The target was a bacterial DUF5615 domain-containing protein.

Target sequence: MKLLFDHNLSHRLLHALQSEYPDSQHVRNIGLAEASDEAIWRHAIQQGFTIITKDADFHQRSFLFGHPPKVVWIRCGNCSTAAIE

Starting nanobody, numbered sequentially along the chain: QVQLVESGGGLVQPGGSLRLSCVASGFSSDGYFMNWFRQAPGKEREFVAGVISPLDPPYYADSVKGRFTVSRDDAKNTVYLQMNSLKPEDTGVYYCKRVDLESGEALWGQGTQVTVSS

This is the structural model for those sequences.
């Protein structure tokens, strides 16, 4: 499984998770930091990423369009989290 | 101030079961990965199983699929590893690792010894 972290998540996650998820990326490191959500979505489909995001738009897209890509939606705040397949 | 404490290791016979716990304390947690690793003598640490908070399905190394189950109790900040059908090759020190999704900081527990031997 390879992960794509959106701009709201620390790019340090790649190093911290290198042994678990060695092919994962952050949008900042692949030139998508200022890309639209649509561009990120298409990239995730093409490259086989699971999107890790705090952005409700990716959650809503996953609900409307299904997978691929899988989306793990992380709500901001101290305890509300949801996974989307 | 942030700690991970593993427990539940021990000596069991082949085919036996153990349940490991990893208790996290001192976090103001928004989201995290919680992963189990193990290290046999003379080998590198290897990934065993893990979860992402929020509730992504658990992810397992091929060597443990069908035998191990990860679960968690977010109210107690605890992640469990249920190990069934244990084999001698499962012997090692089991570590939990937490990666904070906000900061990307990784923290390791001290480890708990699991020995599978007749």
């Amino acid at each position: 499984m390879k992960l794509l972290f959106d701009h709201n998540l620390s790019h340090r996650l790649l190093h911290a998770l290198q042994s678990e998820y060695p092919d994962s990326q952050h949008v900042r490191n692949i030139g998508l930091a200022e890309a639209s959500d649509e561009a990120i979505w298409r990239h995730a489909i093409q490259q086989g990423f699971t999107i890790i995001t705090k952005d409700a738009d990716f959650h809503q897209r996953s609900f409307l369009f299904g997978h691929p890509p899988k989306v793990v939606w992380i709500r901001c705040g101290n305890c509300s989290t949801a996974a989307i397949e | 101030q942030v700690q991970l404490v593993e427990s539940g290791g021990g000596l069991v016979q082949p085919g036996g079961s153990l349940r490991l716990s990893c208790v996290a304390s001192g976090f103001s947690s928004d989201g995290y990965f919680m992963n189990w690793f193990r290290q046999a003598p003379g080998k590198e640490r290897e990934f065993v199983a893990g979860v992402i908070s929020p509730l992504d399905p658990p992810y397992y190394a091929d060597s443990v699929k069908g035998r191990f189950t990860v679960s968690r109790d977010d109210a107690k900040n605890t992640v469990y590893l249920q190990m069934n059908s244990l084999k001698p090759e499962d012997t090692g020190v089991y570590y939990c690792k937490r990666v904070d999704l906000e900061s990307g900081e990784a923290l390791w527990g001290q480890g708990t010894q699991v020995t599978v031997s007749s």

All structures and outcomes here were predicted computationally, and none was tested in the laboratory.

## Trial 1: Positions 54 and 104

We begin with P54T/G104W, which was inferior by the score to the starting nanobody, our first parent sequence. The binder's Pro54, in CDR2, had rested against target Thr81 and Ala82, while Gly104, in CDR3, had grazed target Ser10, Arg12, Leu13 and Ala16. The variant could not be placed reliably on the target. Tryptophan may have been too large for that spot, but losing the proline could also have mattered.

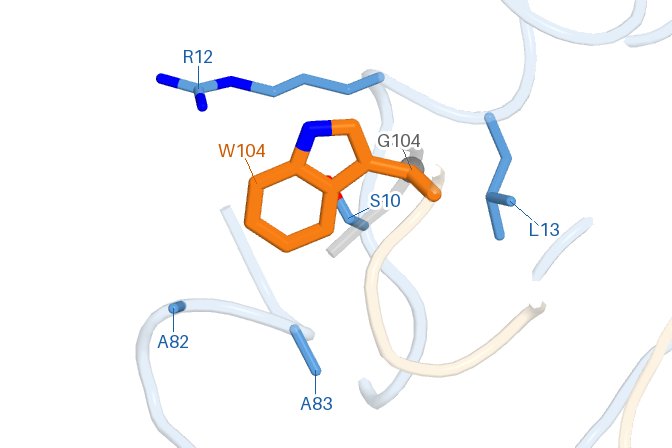
G104W with target Ser10, Arg12, Leu13, Ala82 and Ala83, showing the old side chain in gray, the new in orange and target residues in blue. Here and below, any dashes link polar atoms that lie close in one sampled model; only those that persist from model to model count as bonds in the text.

## Trial 2: Position 35

N35M, in CDR1, was predicted to be damaging. The binder's Asn35 had touched target Glu20 and made a hydrogen bond to it. With methionine, no dependable binding arrangement emerged. A methionine side chain cannot donate that bond and needs more room, either of which might explain the result.

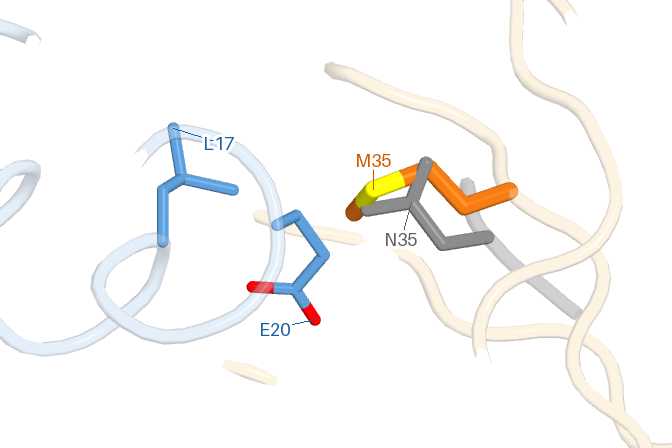
N35M beside target Leu17 and Glu20.

## Trial 3: Positions 56, 97 and 101

Next came D56S/K97Y/L101M, inferior to the parent sequence by the score. In CDR2, Asp56 had only brushed target Ala83. In CDR3, Leu101 had lain against target Leu13 and Ile74, and Lys97 had formed a salt bridge with target Glu20 and a hydrogen bond to the Ala16 backbone. The variant's placement was uncertain. The lost positive charge was a natural suspect, although the three replacements were not separated.

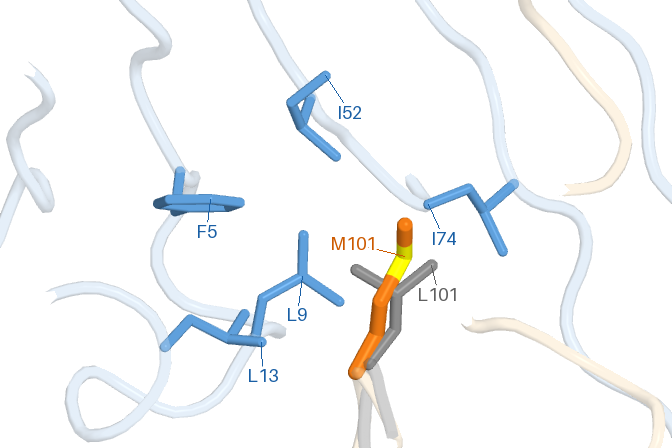
L101M laid onto the earlier design's pose, among target Phe5, Leu9, Leu13, Ile52 and Ile74.

## Trial 4: Positions 29, 30 and 97

S29I/D30I/K97R was also predicted to be damaging. In CDR1, Ser29 had lacked a regular partner, and Asp30 had skimmed target Gly77, Asn78 and Thr81. Again the modelled complex was too uncertain to read. Arginine preserved the charge at binder position 97, so perhaps the shape of lysine mattered for reaching target Ala16 and Glu20, or perhaps the two isoleucines disturbed CDR1.

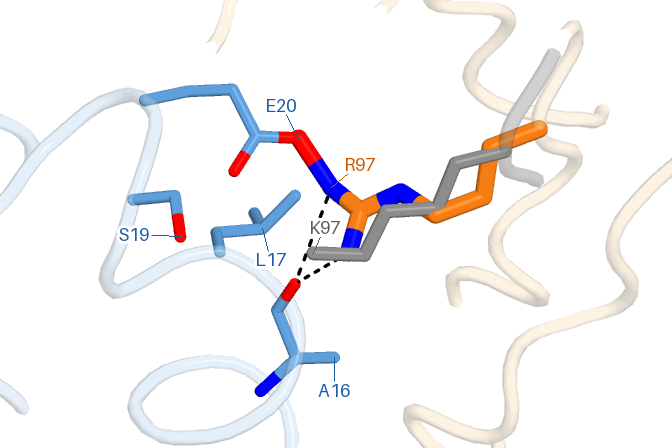
K97R near target Ala16, Leu17, Ser19 and Glu20.

## Trial 5: Position 104

G104A was superior by the score and gave us a new parent sequence. Where glycine had only grazed the target, the binder's Ala104 settled against the helical residues Arg12 and Leu13. Next door, binder Ser103 gained a backbone hydrogen bond to target Arg12, while binder Pro54 lost its contact with target Thr81. One methyl group plausibly filled a small gap, and it may also have steadied CDR3.

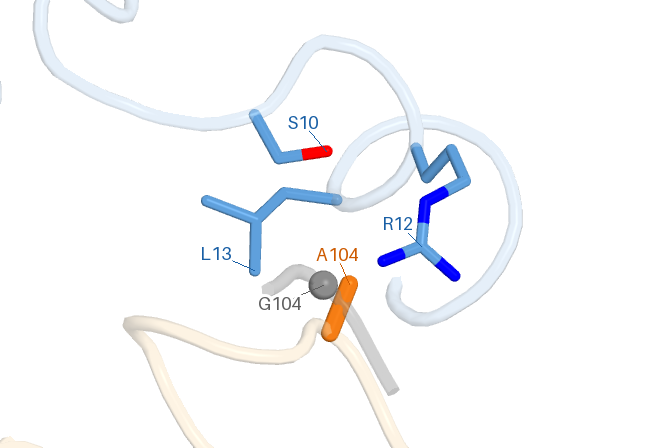
G104A alongside target Ser10, Arg12 and Leu13.

## Trial 6: Positions 31, 57 and 59

The combination G31N/P57L/Y59D was predicted to be advantageous, and all three replacements were carried forward. Neither Gly31 in CDR1 nor Pro57 in CDR2 had engaged the target consistently. Now Asn31 touched target Ile74 and hydrogen-bonded to the Arg75 backbone, and Leu57 met the hydrophobic target Met1. Binder Asp59 contacted target Met1 and Tyr21, as tyrosine had. The added contacts offered a likely explanation, but the nanobody also shifted on the target, and no single replacement could take the credit.

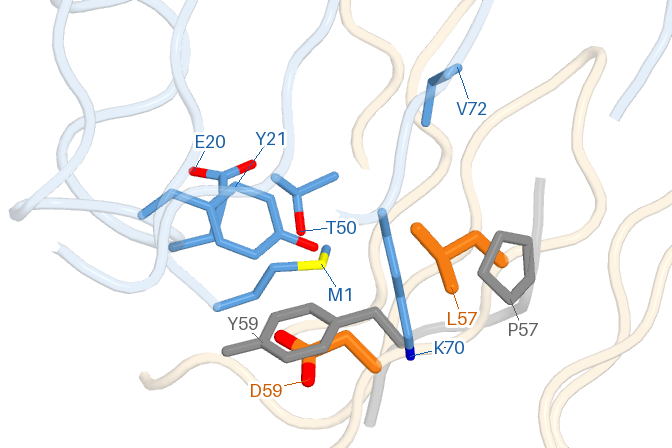
Y59D and P57L with target Met1, Glu20, Tyr21, Thr50, Lys70 and Val72.

## Trial 7: Position 31

N31H was predicted to be tolerated, leaving the parent sequence unchanged. Histidine kept the contact with target Ile74 but gave up asparagine's hydrogen bond to the Arg75 backbone. That suggested the bond was dispensable, at least with a ring there to lean on the isoleucine.

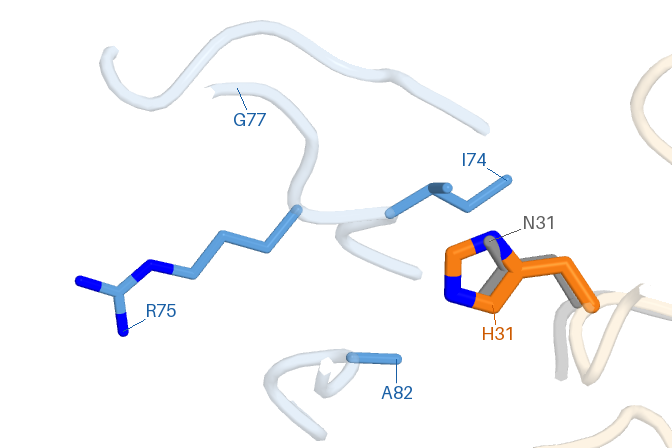
N31H near target Ile74, Arg75, Gly77 and Ala82.

## Trial 8: Position 101

By the score, L101I was superior, and it entered the parent sequence. Leucine at this CDR3 position had contacted target Leu13 and Ile74; isoleucine kept Ile74 and exchanged Leu13 for Leu9. The two side chains have the same size and are both hydrophobic, but they branch at different carbons. The gain therefore probably came from a closer match of shape to this nonpolar patch.

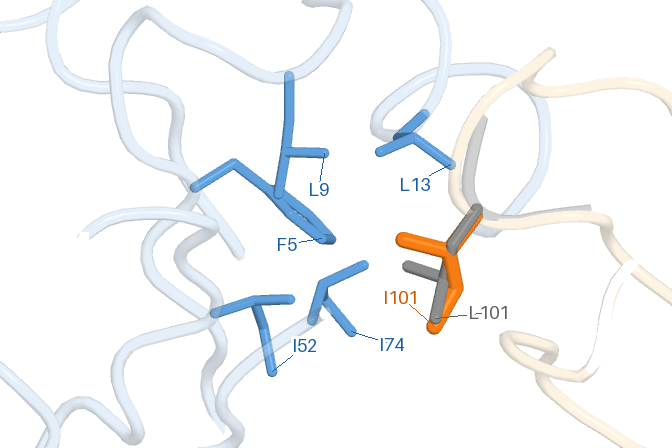
L101I among target Phe5, Leu9, Leu13, Ile52 and Ile74.

## Trial 9: Positions 28 and 105

S28T/E105D came out about level by the score and was not kept. Binder position 28, in CDR1, had no lasting contact as either serine or threonine. In CDR3, Glu105 had also lacked a partner, and Asp105 only brushed target Arg12. Opposite charges came near each other, but no salt bridge appeared.

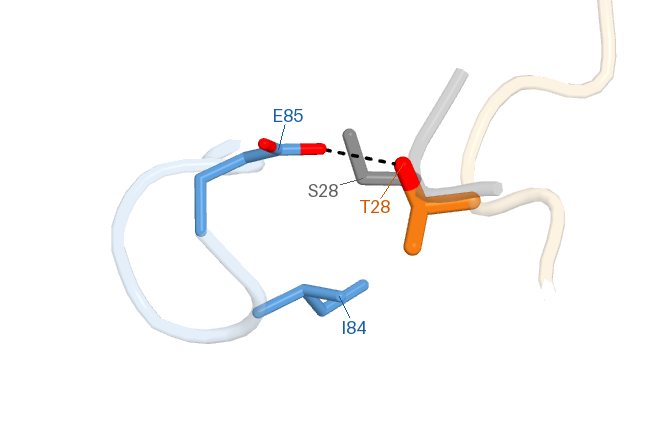
S28T with target Ile84 and Glu85.

## Trial 10: Position 28

On its own, S28T was predicted to be tolerated, and the parent sequence stood. Neither side chain engaged the target steadily, so the extra methyl group presumably had nothing to bury itself against.

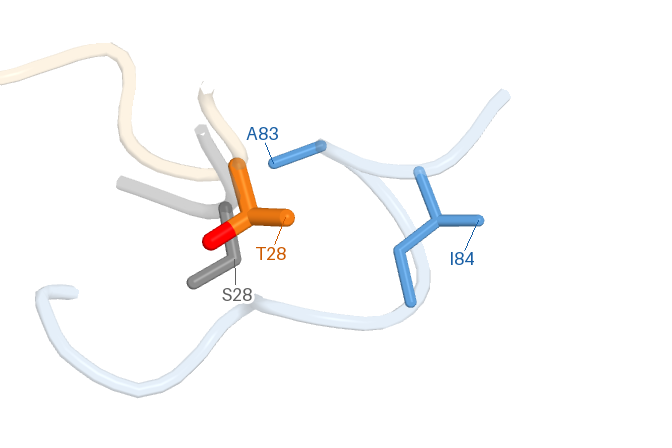
S28T with target Ala83 and Ile84.

## Trial 11: Position 35

N35Y was predicted to be severely damaging. Tyrosine reached target Leu17, Glu20 and Tyr21 and made a hydrogen bond to Tyr21. However, asparagine's bond to target Glu20 disappeared, and binder Asp59 lost its contact with target Tyr21. Touching more residues evidently did not compensate. Taken together with methionine, this suggested that the position favored a small polar side chain able to donate a hydrogen bond to the glutamate.

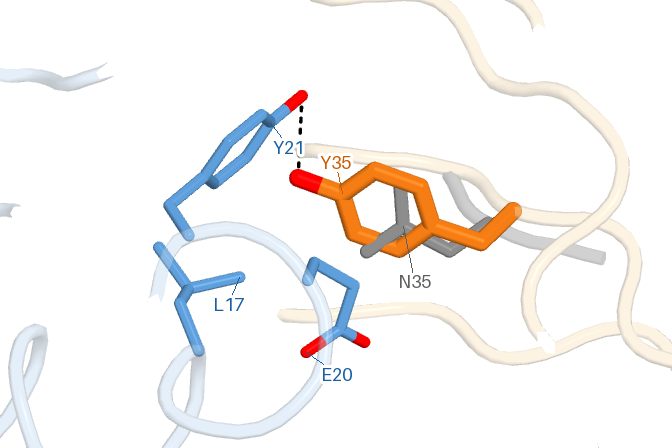
N35Y beside target Leu17, Glu20 and Tyr21.

## Trial 12: Positions 103 and 106

The CDR3 pair S103T/A106V was roughly neutral by the score and was set aside. Binder Ser103 had made a backbone hydrogen bond to target Arg12, whereas Thr103 scarcely reached that residue. Meanwhile Val106 found a contact with target Ala16 that alanine had lacked. A loss and a gain may have cancelled, or both may have mattered little.

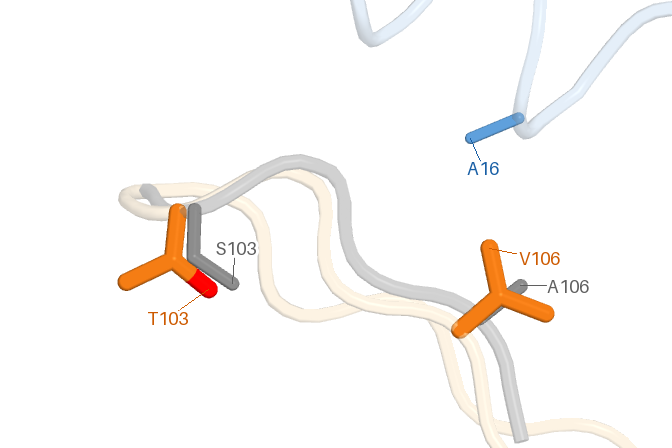
S103T and A106V with target Ala16.

## Trial 13: Position 52

I52P, in CDR2, proved inferior by the score. The binder's Ile52 had made only glancing contact with target Met1, Leu3, Ile52 and Val72, and proline held none of these. Farther away, binder Phe33 lost target Phe5, and binder Ile101 lost target Leu9. Proline restricts the backbone and removes an amide hydrogen, so it may have distorted the support for the surrounding hydrophobic contacts.

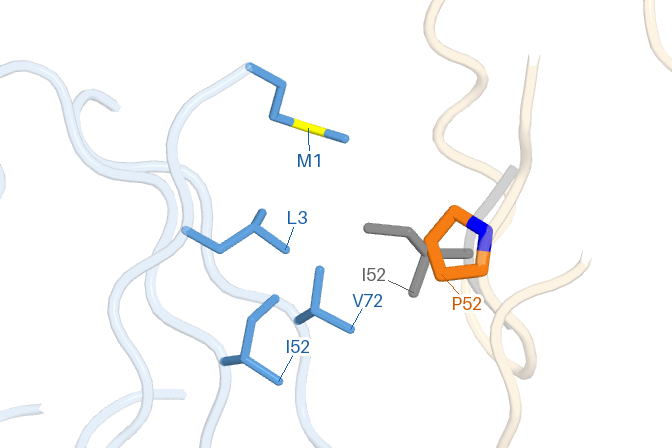
The binder's I52P near target Met1, Leu3, Ile52 and Val72.

## Trial 14: Positions 55 and 58

L55G/P58T was predicted to be advantageous, and both CDR2 replacements joined the parent sequence. Leu55 had rested on target Val72 and Pro58 had grazed target Met1, yet neither new residue made a steady contact. The gains appeared in their neighbors: binder Pro54 now lay against target Ile74, and binder Asp59 hydrogen-bonded to the Met1 backbone. Adding a glycine and removing a proline may have freed the loop to settle more closely, though their separate effects remained unknown.

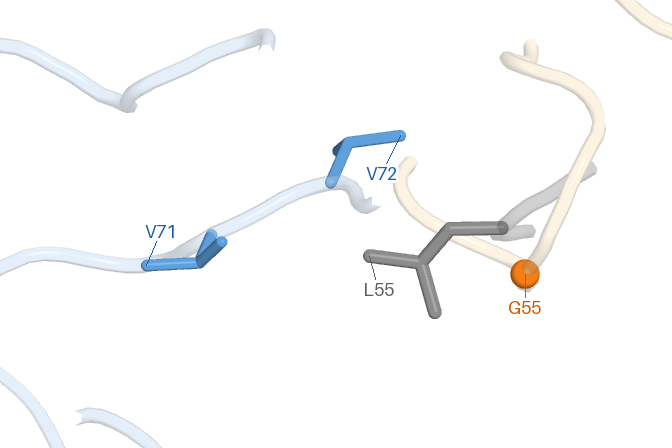
L55G beside target Val71 and Val72.

## Trial 15: Positions 28, 103 and 106

On this new parent sequence, S28T/S103T/A106V was predicted to be tolerated and was not adopted. Binder Ser28 had skimmed target Asn78 and Cys79, and threonine skimmed only Asn78. Binder position 103 lost what was by now a faint contact with target Arg12, while Val106 again met target Ala16. These looked like minor adjustments at the edge of the interface.

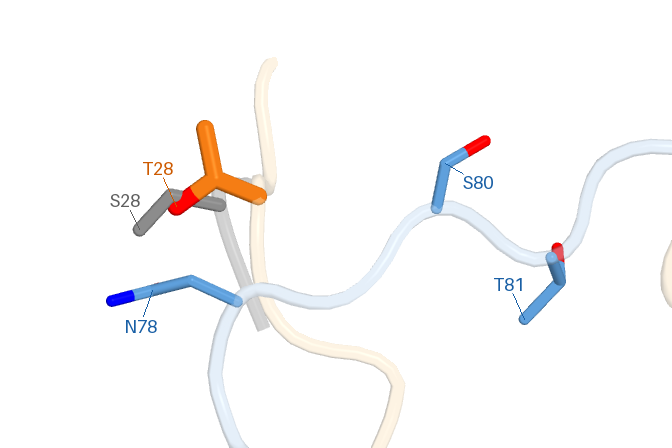
S28T near target Asn78, Ser80 and Thr81.

## Trial 16: Position 106

A106V alone was about equal to the parent sequence by the score, so alanine stayed. Valine once more reached target Ala16, where alanine had made no regular contact. This time no other replacement could have masked a benefit, which suggested that the added contact was worth little.

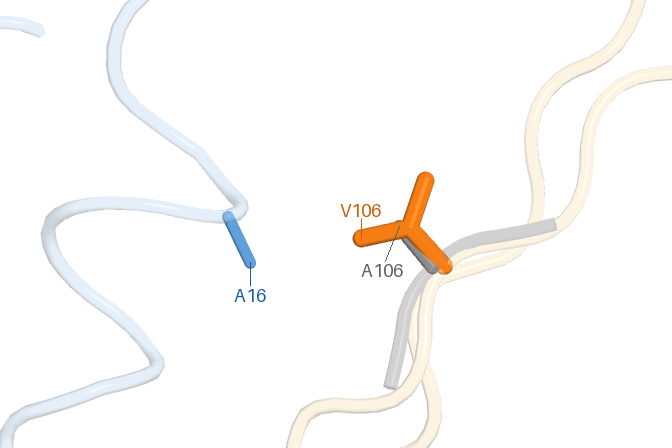
A106V beside target Ala16.

## Trial 17: Position 54

With P54L, the design was inferior by the score. The binder's Pro54 had sat against target Val72 and Ile74, whereas leucine only brushed Trp73, Ile74 and Arg75. Binder Leu57 picked up target Val72, but binder Asp59 lost its bond to the Met1 backbone and Ile101 lost target Leu9. The compact proline ring probably both fitted the target strand and held CDR2 in shape.

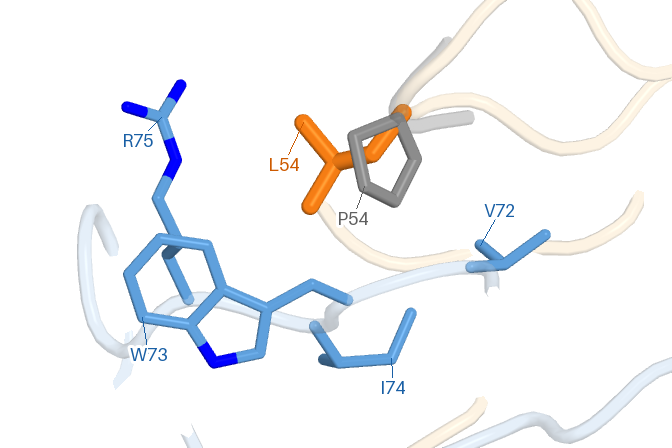
P54L along target Val72, Trp73, Ile74 and Arg75.

## Trial 18: Position 33

F33Y, in CDR1, was far inferior by the score. The binder's Phe33 had nestled among target Leu3, Phe5, Leu17 and Tyr21; tyrosine lost Phe5 and kept the others. The only chemical difference was a hydroxyl group. In such nonpolar surroundings, it may have been costly to bury, or it may have pushed the ring out of position.

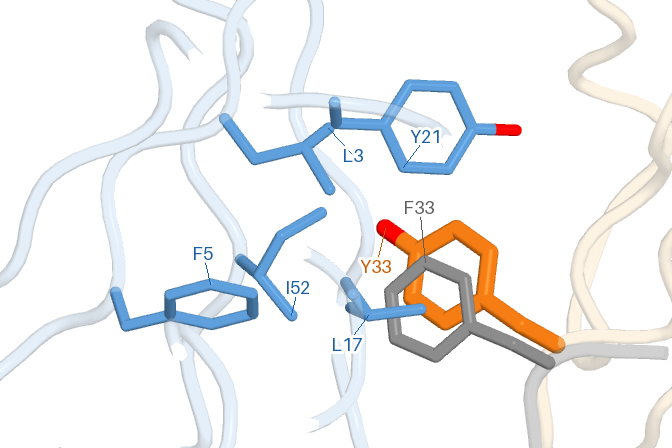
F33Y among target Leu3, Phe5, Leu17, Tyr21 and Ile52.

## What the predictions favored

The best design overall came from trial 14. It carried G31N/L55G/P57L/P58T/Y59D/L101I/G104A, was far superior to the starting nanobody by the score, and had a confidently predicted interface.

Final sequence: QVQLVESGGGLVQPGGSLRLSCVASGFSSDNYFMNWFRQAPGKEREFVAGVISPGDLTDYADSVKGRFTVSRDDAKNTVYLQMNSLKPEDTGVYYCKRVDIESAEALWGQGTQVTVSS

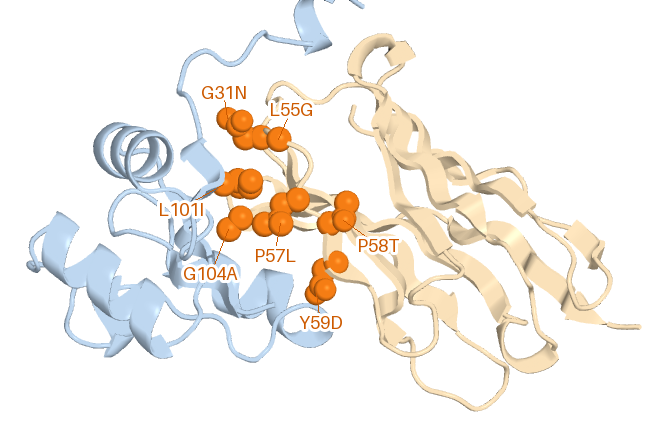
The whole final complex, with the target in pale blue, the binder in pale orange and side chains that differ from the start as orange spheres.

So what did this target want from a binder? First, the predictions favored closely fitted hydrophobic side chains: Phe33 among target Leu3, Phe5, Leu17 and Tyr21; Ile101 against target Leu9 and Ile74; Pro54 on target Val72 and Ile74; and a small Ala104 beside target Arg12 and Leu13.

Second, they favored polar partners for target Glu20, with a hydrogen bond from binder Asn35 and a salt bridge from binder Lys97, although the lysine was never replaced alone. The binder's Val99 and framework Phe37 and Phe47 also contacted that stretch of the target but were never varied.

Third, they favored a CDR2 containing Gly55, Leu57, Thr58 and Asp59, with the leucine and aspartate engaging target Met1. That evidence came only from grouped replacements. Binder position 31 accepted asparagine or histidine against target Ile74, and conservative replacements at 28, 103, 105 and 106 made little difference.

The predictions argued most strongly against tyrosine at binder positions 33 and 35, and also against methionine at 35, proline at 52 and leucine at 54. Across these trials, a side chain's fit and polarity appeared to matter more than how many target residues it touched.